# Fitting an antibody to a biotin/lipoyl-binding protein

A surface that mixes greasy side chains, acidic groups and exposed backbone asks several things of a binder at once. Methionines and prolines offer nonpolar packing, glutamates need water or polar partners, and backbone hydrogen bonds demand precise geometry. This site, on a biotin/lipoyl-binding protein from a Dehalococcoidia bacterium, posed all three problems.

Target sequence: MRTGGKDIVATEVITSPLPGKVLSVKVTAGQKVKEGDLLLTIEAMKMENEIVATTDGTVIEVMVSPETSVQIGDNLVSIEEA

Starting antibody Fv: VH: QVQLVQSGAEVKKPGSSVKVSCKASGGSISDIILSWVRQAPGQGLEWMGWIYAGDDLTNYAQKFQGRVIITADESSNTAYMELNSLKSEDTAVYYCAKLKDYDESEKSSNITGELAIWGQGTMVTVSS VL: DIVLTQTPLSLPVSLGDQASISCRSSQSLSKSYFPESLHWYLQKPGQSPKLLIYKVSNRFSGVPDRFSGSGSGTDFTLKISRVEAEDLGVYFCSQAGPGLRITFGAGTKLELK

Here is the predicted structure of the unmutated complex.
Amino acid sequence: MRTGGKDIVATEVITSPLPGKVLSVKVTAGQKVKEGDLLLTIEAMKMENEIVATTDGTVIEVMVSPETSVQIGDNLVSIEEA
Amino acid sequence: QVQLVQSGAEVKKPGSSVKVSCKASGGSISDIILSWVRQAPGQGLEWMGWIYAGDDLTNYAQKFQGRVIITADESSNTAYMELNSLKSEDTAVYYCAKLKDYDESEKSSNITGELAIWGQGTMVTVSS
Amino acid sequence: DIVLTQTPLSLPVSLGDQASISCRSSQSLSKSYFPESLHWYLQKPGQSPKLLIYKVSNRFSGVPDRFSGSGSGTDFTLKISRVEAEDLGVYFCSQAGPGLRITFGAGTKLELK
Repeated sequence: MRTGGKDIVATEVITSPLPGKVLSVKVTAGQKVKEGDLLLTIEAMKMENEIVATTDGTVIEVMVSPETSVQIGDNLVSIEEA
Repeated sequence: QVQLVQSGAEVKKPGSSVKVSCKASGGSISDIILSWVRQAPGQGLEWMGWIYAGDDLTNYAQKFQGRVIITADESSNTAYMELNSLKSEDTAVYYCAKLKDYDESEKSSNITGELAIWGQGTMVTVSS
Repeated sequence: DIVLTQTPLSLPVSLGDQASISCRSSQSLSKSYFPESLHWYLQKPGQSPKLLIYKVSNRFSGVPDRFSGSGSGTDFTLKISRVEAEDLGVYFCSQAGPGLRITFGAGTKLELK
């Protein structure tokens, strides 16, 4: 399916929708996920918010860890789309 | 129960500014996410922005970026929406509205944007 | 930006009728950070909007069980099983996107024939 380096459009980068702090990370690089699967949680405005996969695929990179501060639009996880 | 009471109607000239107030009671303005929404006569609802004063956070709709300033004064428990460079198309009822609180019976604490408590609205008329 | 399209824009009814209002999003809401963030409001004449249904199908406090919401993806529906006079007004759907940016449908006016 994937030949190295040429199909950038097959990668989805999940970004933070809210300003906050990462509480937990539930996935690792190489893990298969389905749309709606929990990737991580963020404390935003005193509430715990779940960040979920927006597509089926395989996690390529986890770019944050617990206690990372994030702003709207910061990269969190990249997924190679199925 | 939080209640939101807004300032009275205003008539403004084009090019001027308006500052509408929204006073909270029954809870602290610092503990809520407060949105501003407007409605031109006979038209639908248009989101303008929100403030979470507890963390000094704001976000504005692209259409209003650069013209709208949303603030809060914790000592008076009051939020404000200021709209600059008024035009006739800014004639509308302006509402403040509080996002719904997390209910312990819910499965998730995610913030999802539902507006549970609304002020009574403030009519702003911009006429030449 | 996600556009919400409501149909019909005007819905004439008789009291006691079943009513159904559609809200369609330009993009699937199941693919957003705020999945199922589709909400419904009623604005009666001369009043502020009031929350009816949140997160697709949950009735807000005090909302009668004749109101029900359903849907997923791009297609959402509000149903009223037996319209009463107090139900007349304009219904709006809404959704939240990244940055907690809120958009509304254009509204559906529920009115007597």

All structures, and every judgment of whether a mutation helped, hurt or preserved binding, were computed rather than measured. Antibody residues are labelled heavy or light and numbered sequentially along each chain; all others belong to the target.

In the starting model, heavy Ile33, Trp50 and Tyr52 gathered around target Met45. CDR-H3 hydrogen-bonded along target residues Glu48 to Glu50, while the light chain covered target Pro17 and reached Glu35. This design was the first baseline, meaning the best so far, on which the next variant was built.

## Heavy Leu57→His

Variant heavy Leu57→His was predicted to be a weaker binder than the baseline. Both side chains rested against target Pro19 from CDR-H2, but the more polar histidine probably suited that hydrocarbon ring less well. A new salt bridge between heavy Asp31 and target Lys46 did not compensate.

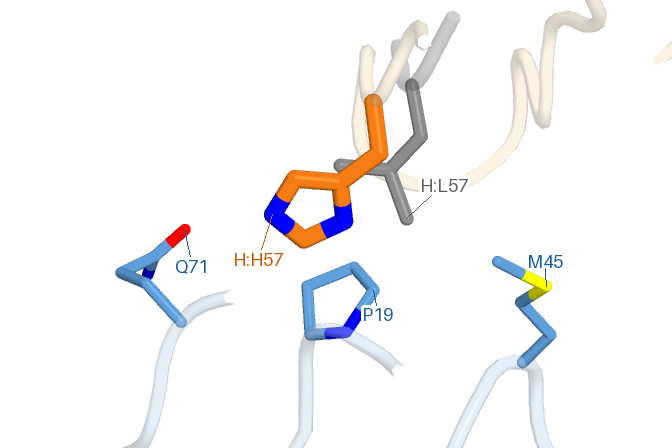
Heavy Leu57→His, with the old side chain gray, the new one orange, and target Pro19, Met45 and Gln71 blue. These views use one predicted model apiece and draw its polar contacts as dashes; a bond that most other predictions lack is treated as absent in the text.

## Heavy Asn110→Arg

After heavy Asn110→Arg, predicted affinity was far lower. The CDR-H3 asparagine had lain against target Asn49 and Glu50 and hydrogen-bonded to the latter's backbone. Arginine exchanged all this for a salt bridge to Glu50, apparently a poor substitute for the short amide's close fit.

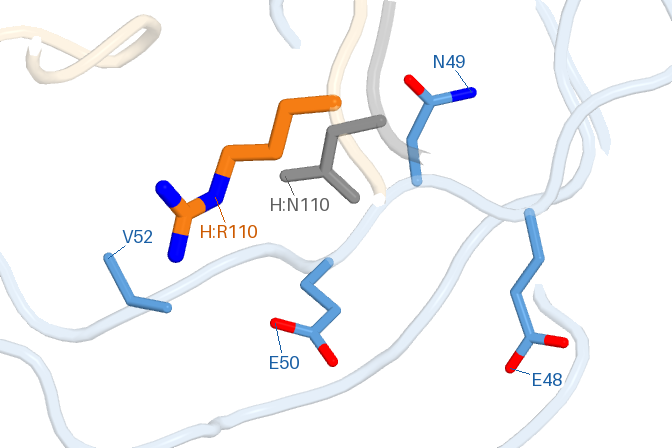
Heavy Asn110→Arg beside target Glu48, Asn49, Glu50 and Val52.

## Light Lys31→His

For light Lys31→His, the computed verdict was neutral. Lysine in CDR-L1 had leaned on target Glu35, whereas histidine only grazed Thr54, and light Phe34 lost its contact with target Leu18. Neither lost contact seemed to matter much, but with no clear gain, lysine stayed.

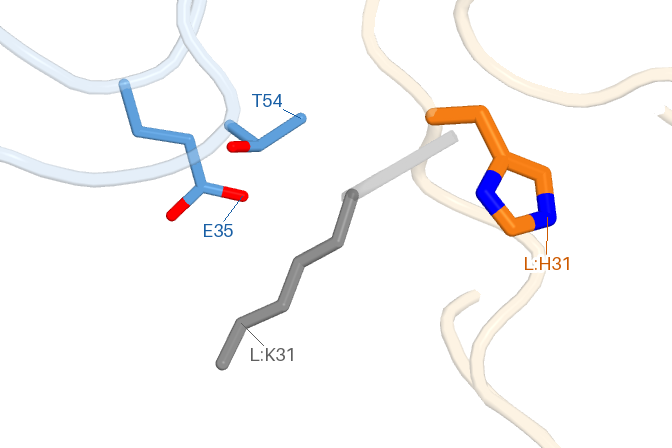
Light Lys31→His near target Glu35 and Thr54.

## Light Pro98→Glu

With light Pro98→Glu, the modelled interface was likely worse than the baseline's. Proline in CDR-L3 had only brushed target Pro17; glutamate packed against Pro17 and Ile72 and hydrogen-bonded to Thr15. Heavy Asp31 also gained a salt bridge to target Lys46. These added contacts did not explain the decline, though proline's rigid ring may have supported the loop.

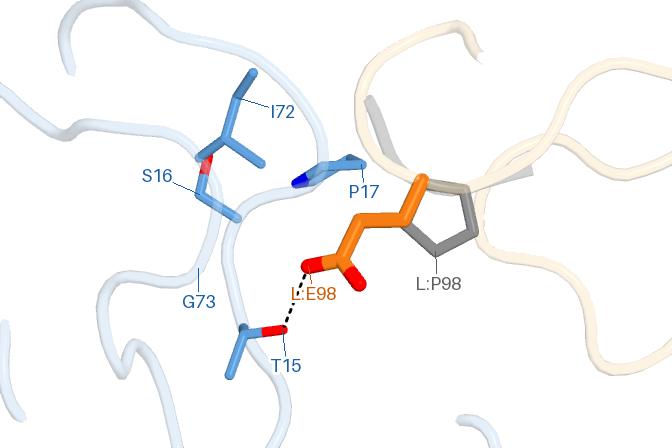
Light Pro98→Glu with target Thr15, Pro17 and Ile72.

## Heavy Ser109→Lys / light Ser30→Glu / light Gly99→Leu / light Leu100→Thr

These four mutations severely undermined the predicted interaction. In the baseline, heavy Ser109 hydrogen-bonded to the backbone of target Glu48, and light Gly99 to that of target Pro17. Light Ser30 skimmed target Glu35, and light Leu100 skimmed target Pro17, Leu18 and Met45. The variant could not be placed reliably, so disrupted hydrogen bonds and repulsion between glutamates remained only possible causes.

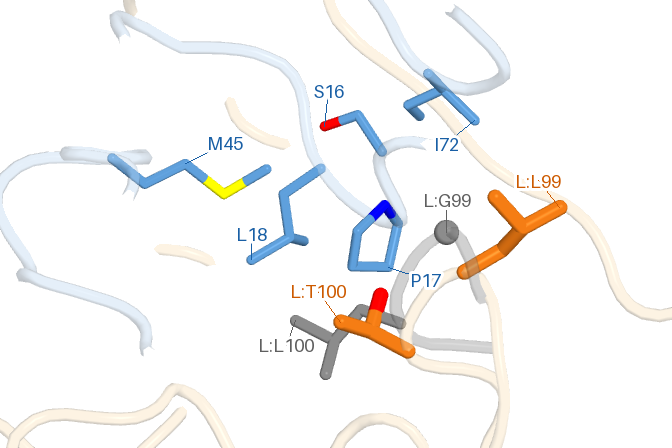
Light Gly99→Leu / light Leu100→Thr with target Pro17, Leu18, Met45 and Ile72.

## Heavy Ile111→Val

Carrying heavy Ile111→Val, the antibody was expected to bind more loosely. Isoleucine in CDR-H3 had touched target Leu18, Met45, Met47 and Asn49. Valine kept the hydrogen bond from its backbone to Asn49 but packed only against Leu18 and Met47. Being one carbon smaller, it probably filled this largely nonpolar patch less completely.

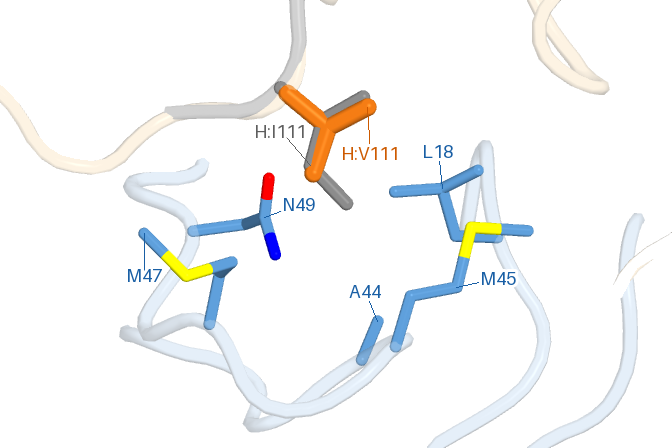
Heavy Ile111→Val among target Leu18, Met45, Met47 and Asn49.

## Heavy Tyr52→Lys / heavy Ile111→Leu / light Ser30→Gly / light Phe34→Gln

This variant behaved in the model as a badly compromised binder. Heavy Lys52 still met target Met45, though without an aromatic face. Heavy Leu111 kept its backbone hydrogen bond and nonpolar partners but stopped packing against target Asn49. Light Gly30 made only glancing contacts, and light Gln34 gave up phenylalanine's hold on target Pro17 and Leu18 without finding another. Uncompensated loss of packing was a plausible cause, but no single mutation could be blamed.

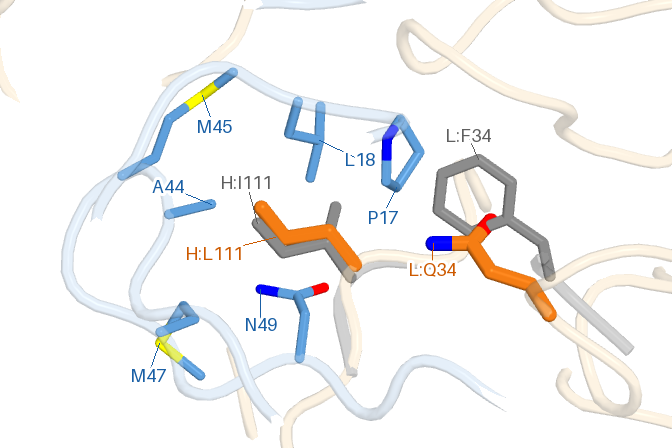
Heavy Ile111→Leu / light Phe34→Gln with target Pro17, Leu18, Met45, Met47 and Asn49.

## Heavy Ile111→Val / light Ser30→Tyr / light Phe34→Leu / light Leu100→Val

The computed verdict on this combination was unfavorable. Light Tyr30 spread over target Glu35, Gly36 and Val52, light Val100 settled against target Met45, and heavy Tyr52 reached target Lys46. However, light Leu34 left target Pro17 and Leu18 and merely grazed Glu50, while heavy Val111 also lost target Leu18. The added packing evidently could not rescue a set that included a valine already unfavorable alone.

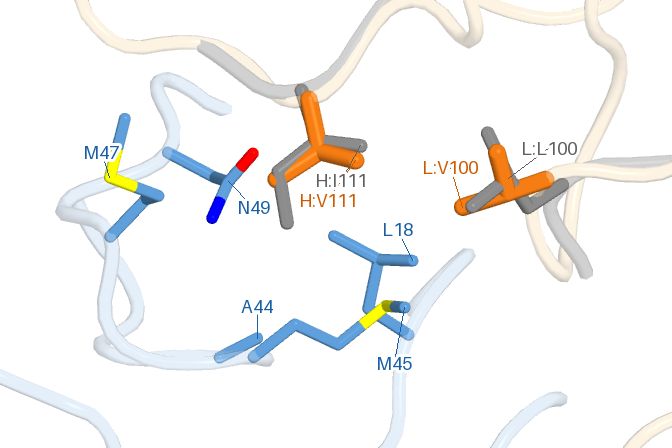
Heavy Ile111→Val / light Leu100→Val with target Leu18, Met45, Met47 and Asn49.

## Heavy Tyr52→Lys / heavy Asp55→Ser / heavy Ile111→Phe / light Ser30→Thr

With these mutations, the modelled interface was likely far worse than the baseline's. They altered two CDR-H2 neighbors of target Met45, the central CDR-H3 isoleucine and a serine near target Glu35. Phenylalanine may have been too bulky for the isoleucine's place, but no trustworthy arrangement of the complex emerged to test that idea.

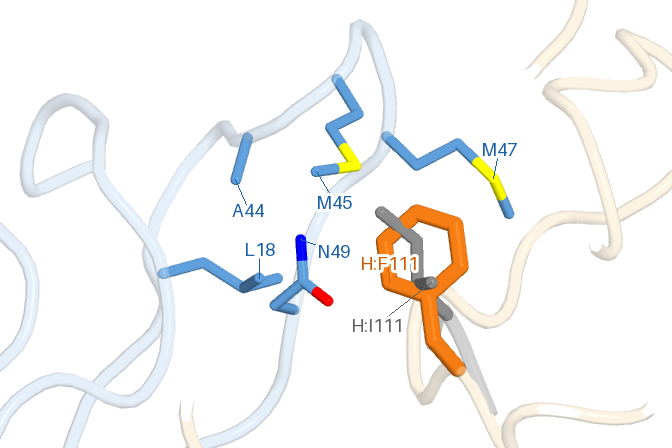
Heavy Ile111→Phe with target Leu18, Met45, Met47 and Asn49.

## Heavy Ser108→Asn

Heavy Ser108→Asn reinforced the predicted interaction. Serine at this CDR-H3 position had made no lasting contact, whereas asparagine lay against target Glu50. Its extra reach seemingly outweighed the loss of packing between heavy Asn110 and target Asn49. This variant replaced the starting design as the baseline.

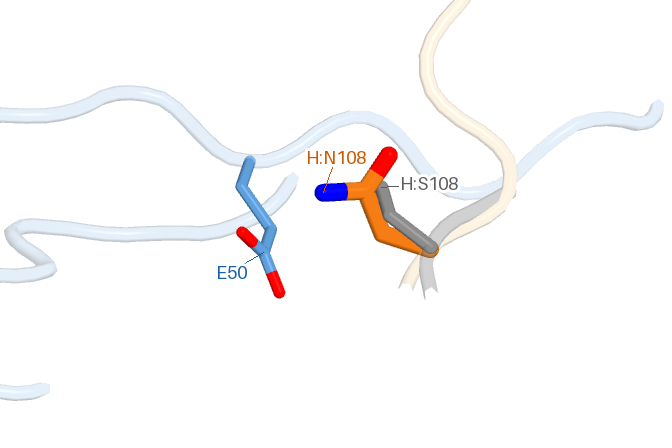
Heavy Ser108→Asn beside target Glu50.

## Heavy Asp55→Val

With heavy Asp55→Val, the antibody was expected to bind much more loosely. Aspartate in CDR-H2 had only brushed target Met45, and valine found no stable partner, while light Pro98 gained packing against target Pro17. Such small shifts did not account for so large a drop. Aspartate may have supported the loop's shape or solvation.

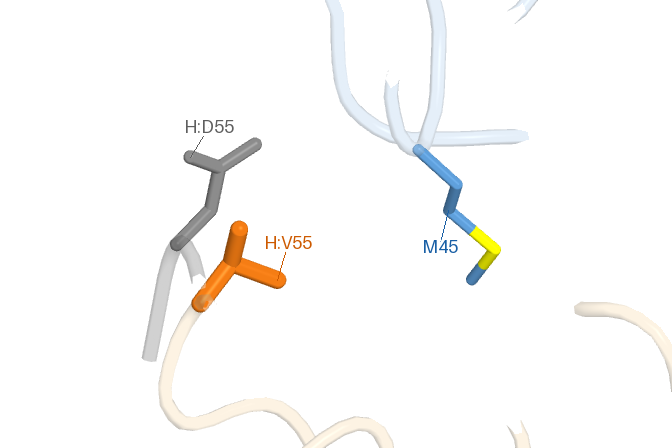
Heavy Asp55→Val near target Met45.

## Light Gly99→Pro

Variant light Gly99→Pro was modelled as a poorer binder. Glycine in CDR-L3 had formed a backbone-to-backbone hydrogen bond with target Pro17, which gave way to packing against Ile72. Proline lacks an amide hydrogen and restricts backbone angles, and either property could have cost that bond.

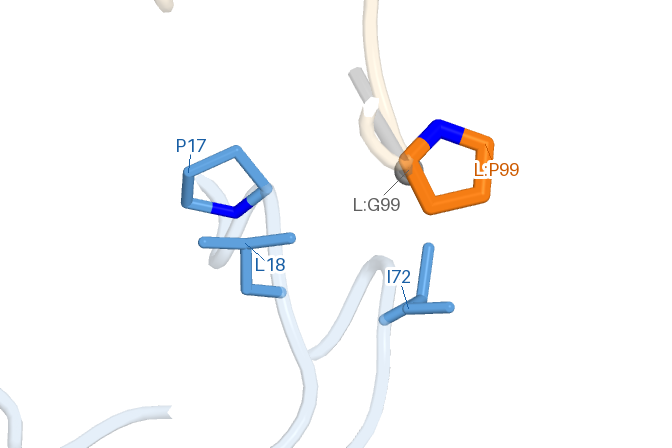
Light Gly99→Pro with target Pro17, Leu18 and Ile72.

## Heavy Tyr52→Phe / heavy Asn108→Ser / light Ser30→Arg / light Phe34→Arg

After these four mutations, predicted affinity was higher. Light Arg30 formed a salt bridge with target Glu35, which serine had scarcely reached. Light Arg34 bridged to the same glutamate and rested on target Val52, replacing phenylalanine's contacts with Pro17 and Leu18. Between the arginines, light Ser32 gained a backbone-to-backbone hydrogen bond with target Val52.

Heavy Phe52 kept an aromatic ring on target Met45 and added Lys46. Heavy position 108 reverted to serine and only grazed target Glu50, while heavy Asn110 regained target Asn49. Charge pairing at Glu35 offered an attractive explanation, although no variant isolated it. The whole set was carried forward as the new baseline.

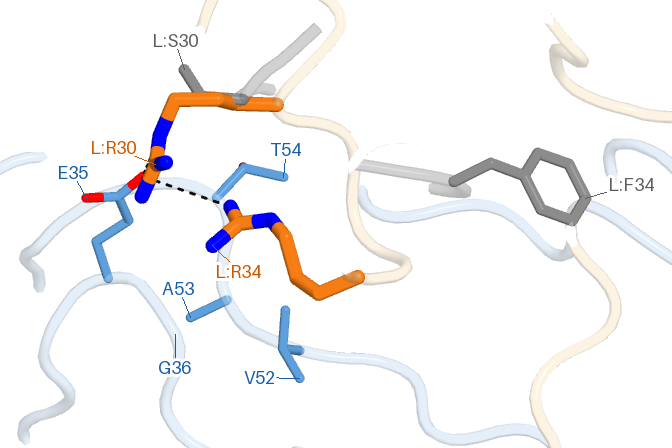
Light Ser30→Arg / light Phe34→Arg near target Glu35, Gly36 and Val52, with the old binder laid onto the new pose.

## Light Ser32→Met

For light Ser32→Met, the computed verdict was strongly unfavorable. The backbone hydrogen bond to target Val52 disappeared, and methionine made no persistent contact. Although that bond had not used serine's side chain, the larger replacement may have kept CDR-L1 from lying close enough to form it.

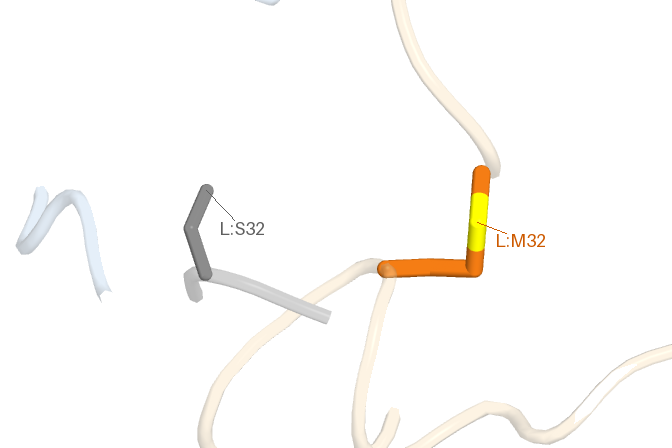
Light Ser32→Met, with the old binder laid onto the new pose and no target residue close enough to draw.

## Heavy Phe52→Trp / heavy Ser109→Asn / light Pro98→Ile / light Leu100→Tyr

The modelled interface for this combination was likely far worse than the baseline's. Previously, heavy Phe52 had covered target Met45 and Lys46, heavy Ser109 had bonded to the backbone of target Glu48, and both CDR-L3 residues had skimmed target Pro17. Every replacement was larger, suggesting crowding, but the complex was too uncertain to reveal new contacts or a culprit.

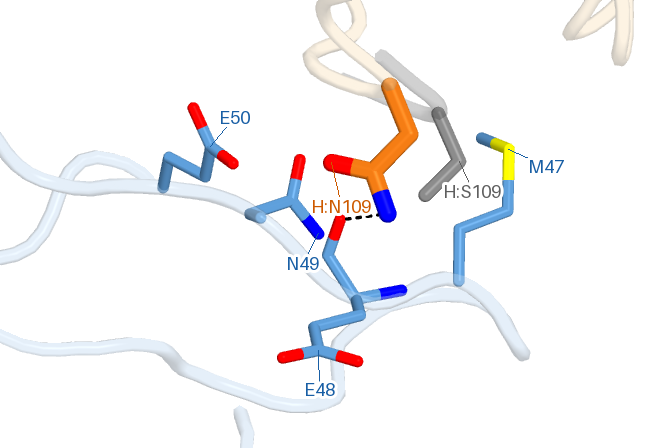
Heavy Ser109→Asn with target Met47, Glu48, Asn49 and Glu50.

## The resulting design and what the target favored

The best design was heavy Tyr52→Phe / light Ser30→Arg / light Phe34→Arg, with heavy position 108 back at its original serine. It was predicted to bind better than the starting antibody, and its interface was modelled with confidence.

Final sequence: VH: QVQLVQSGAEVKKPGSSVKVSCKASGGSISDIILSWVRQAPGQGLEWMGWIFAGDDLTNYAQKFQGRVIITADESSNTAYMELNSLKSEDTAVYYCAKLKDYDESEKSSNITGELAIWGQGTMVTVSS VL: DIVLTQTPLSLPVSLGDQASISCRSSQSLRKSYRPESLHWYLQKPGQSPKLLIYKVSNRFSGVPDRFSGSGSGTDFTLKISRVEAEDLGVYFCSQAGPGLRITFGAGTKLELK

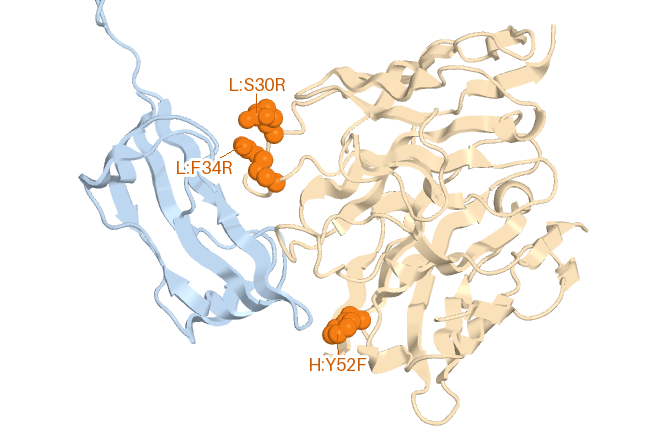
The whole final complex, with the target pale blue, the binder pale orange and side chains that differ from the start as orange spheres.

The predictions favored a fitted nonpolar cover for the target's methionines. Heavy Ile33, Trp50 and an aromatic residue at heavy 52 surrounded target Met45, heavy Leu57 spanned target Pro19 and Met45, and heavy Tyr102 met target Met47. Heavy Ile111 touched both methionines, and every variant that replaced it fared worse.

Along the target's backbone, the models favored compact residues: heavy Ser109 and Asn110 bonding to target Glu48 and Glu50, light Ser32 to target Val52, and light Gly99 to target Pro17, which the ring of light Tyr33 also covered. Near target Glu35, they favored long, positive side chains at light 30 and 34, at least within the combination tested.

The predictions argued against enlarging those hydrogen-bonding residues, trimming heavy Ile111, or assuming that heavy Asp55 and light Pro98 were free to change because they hardly touched the target. Above all, they favored new contacts that left the existing backbone hydrogen bonds intact.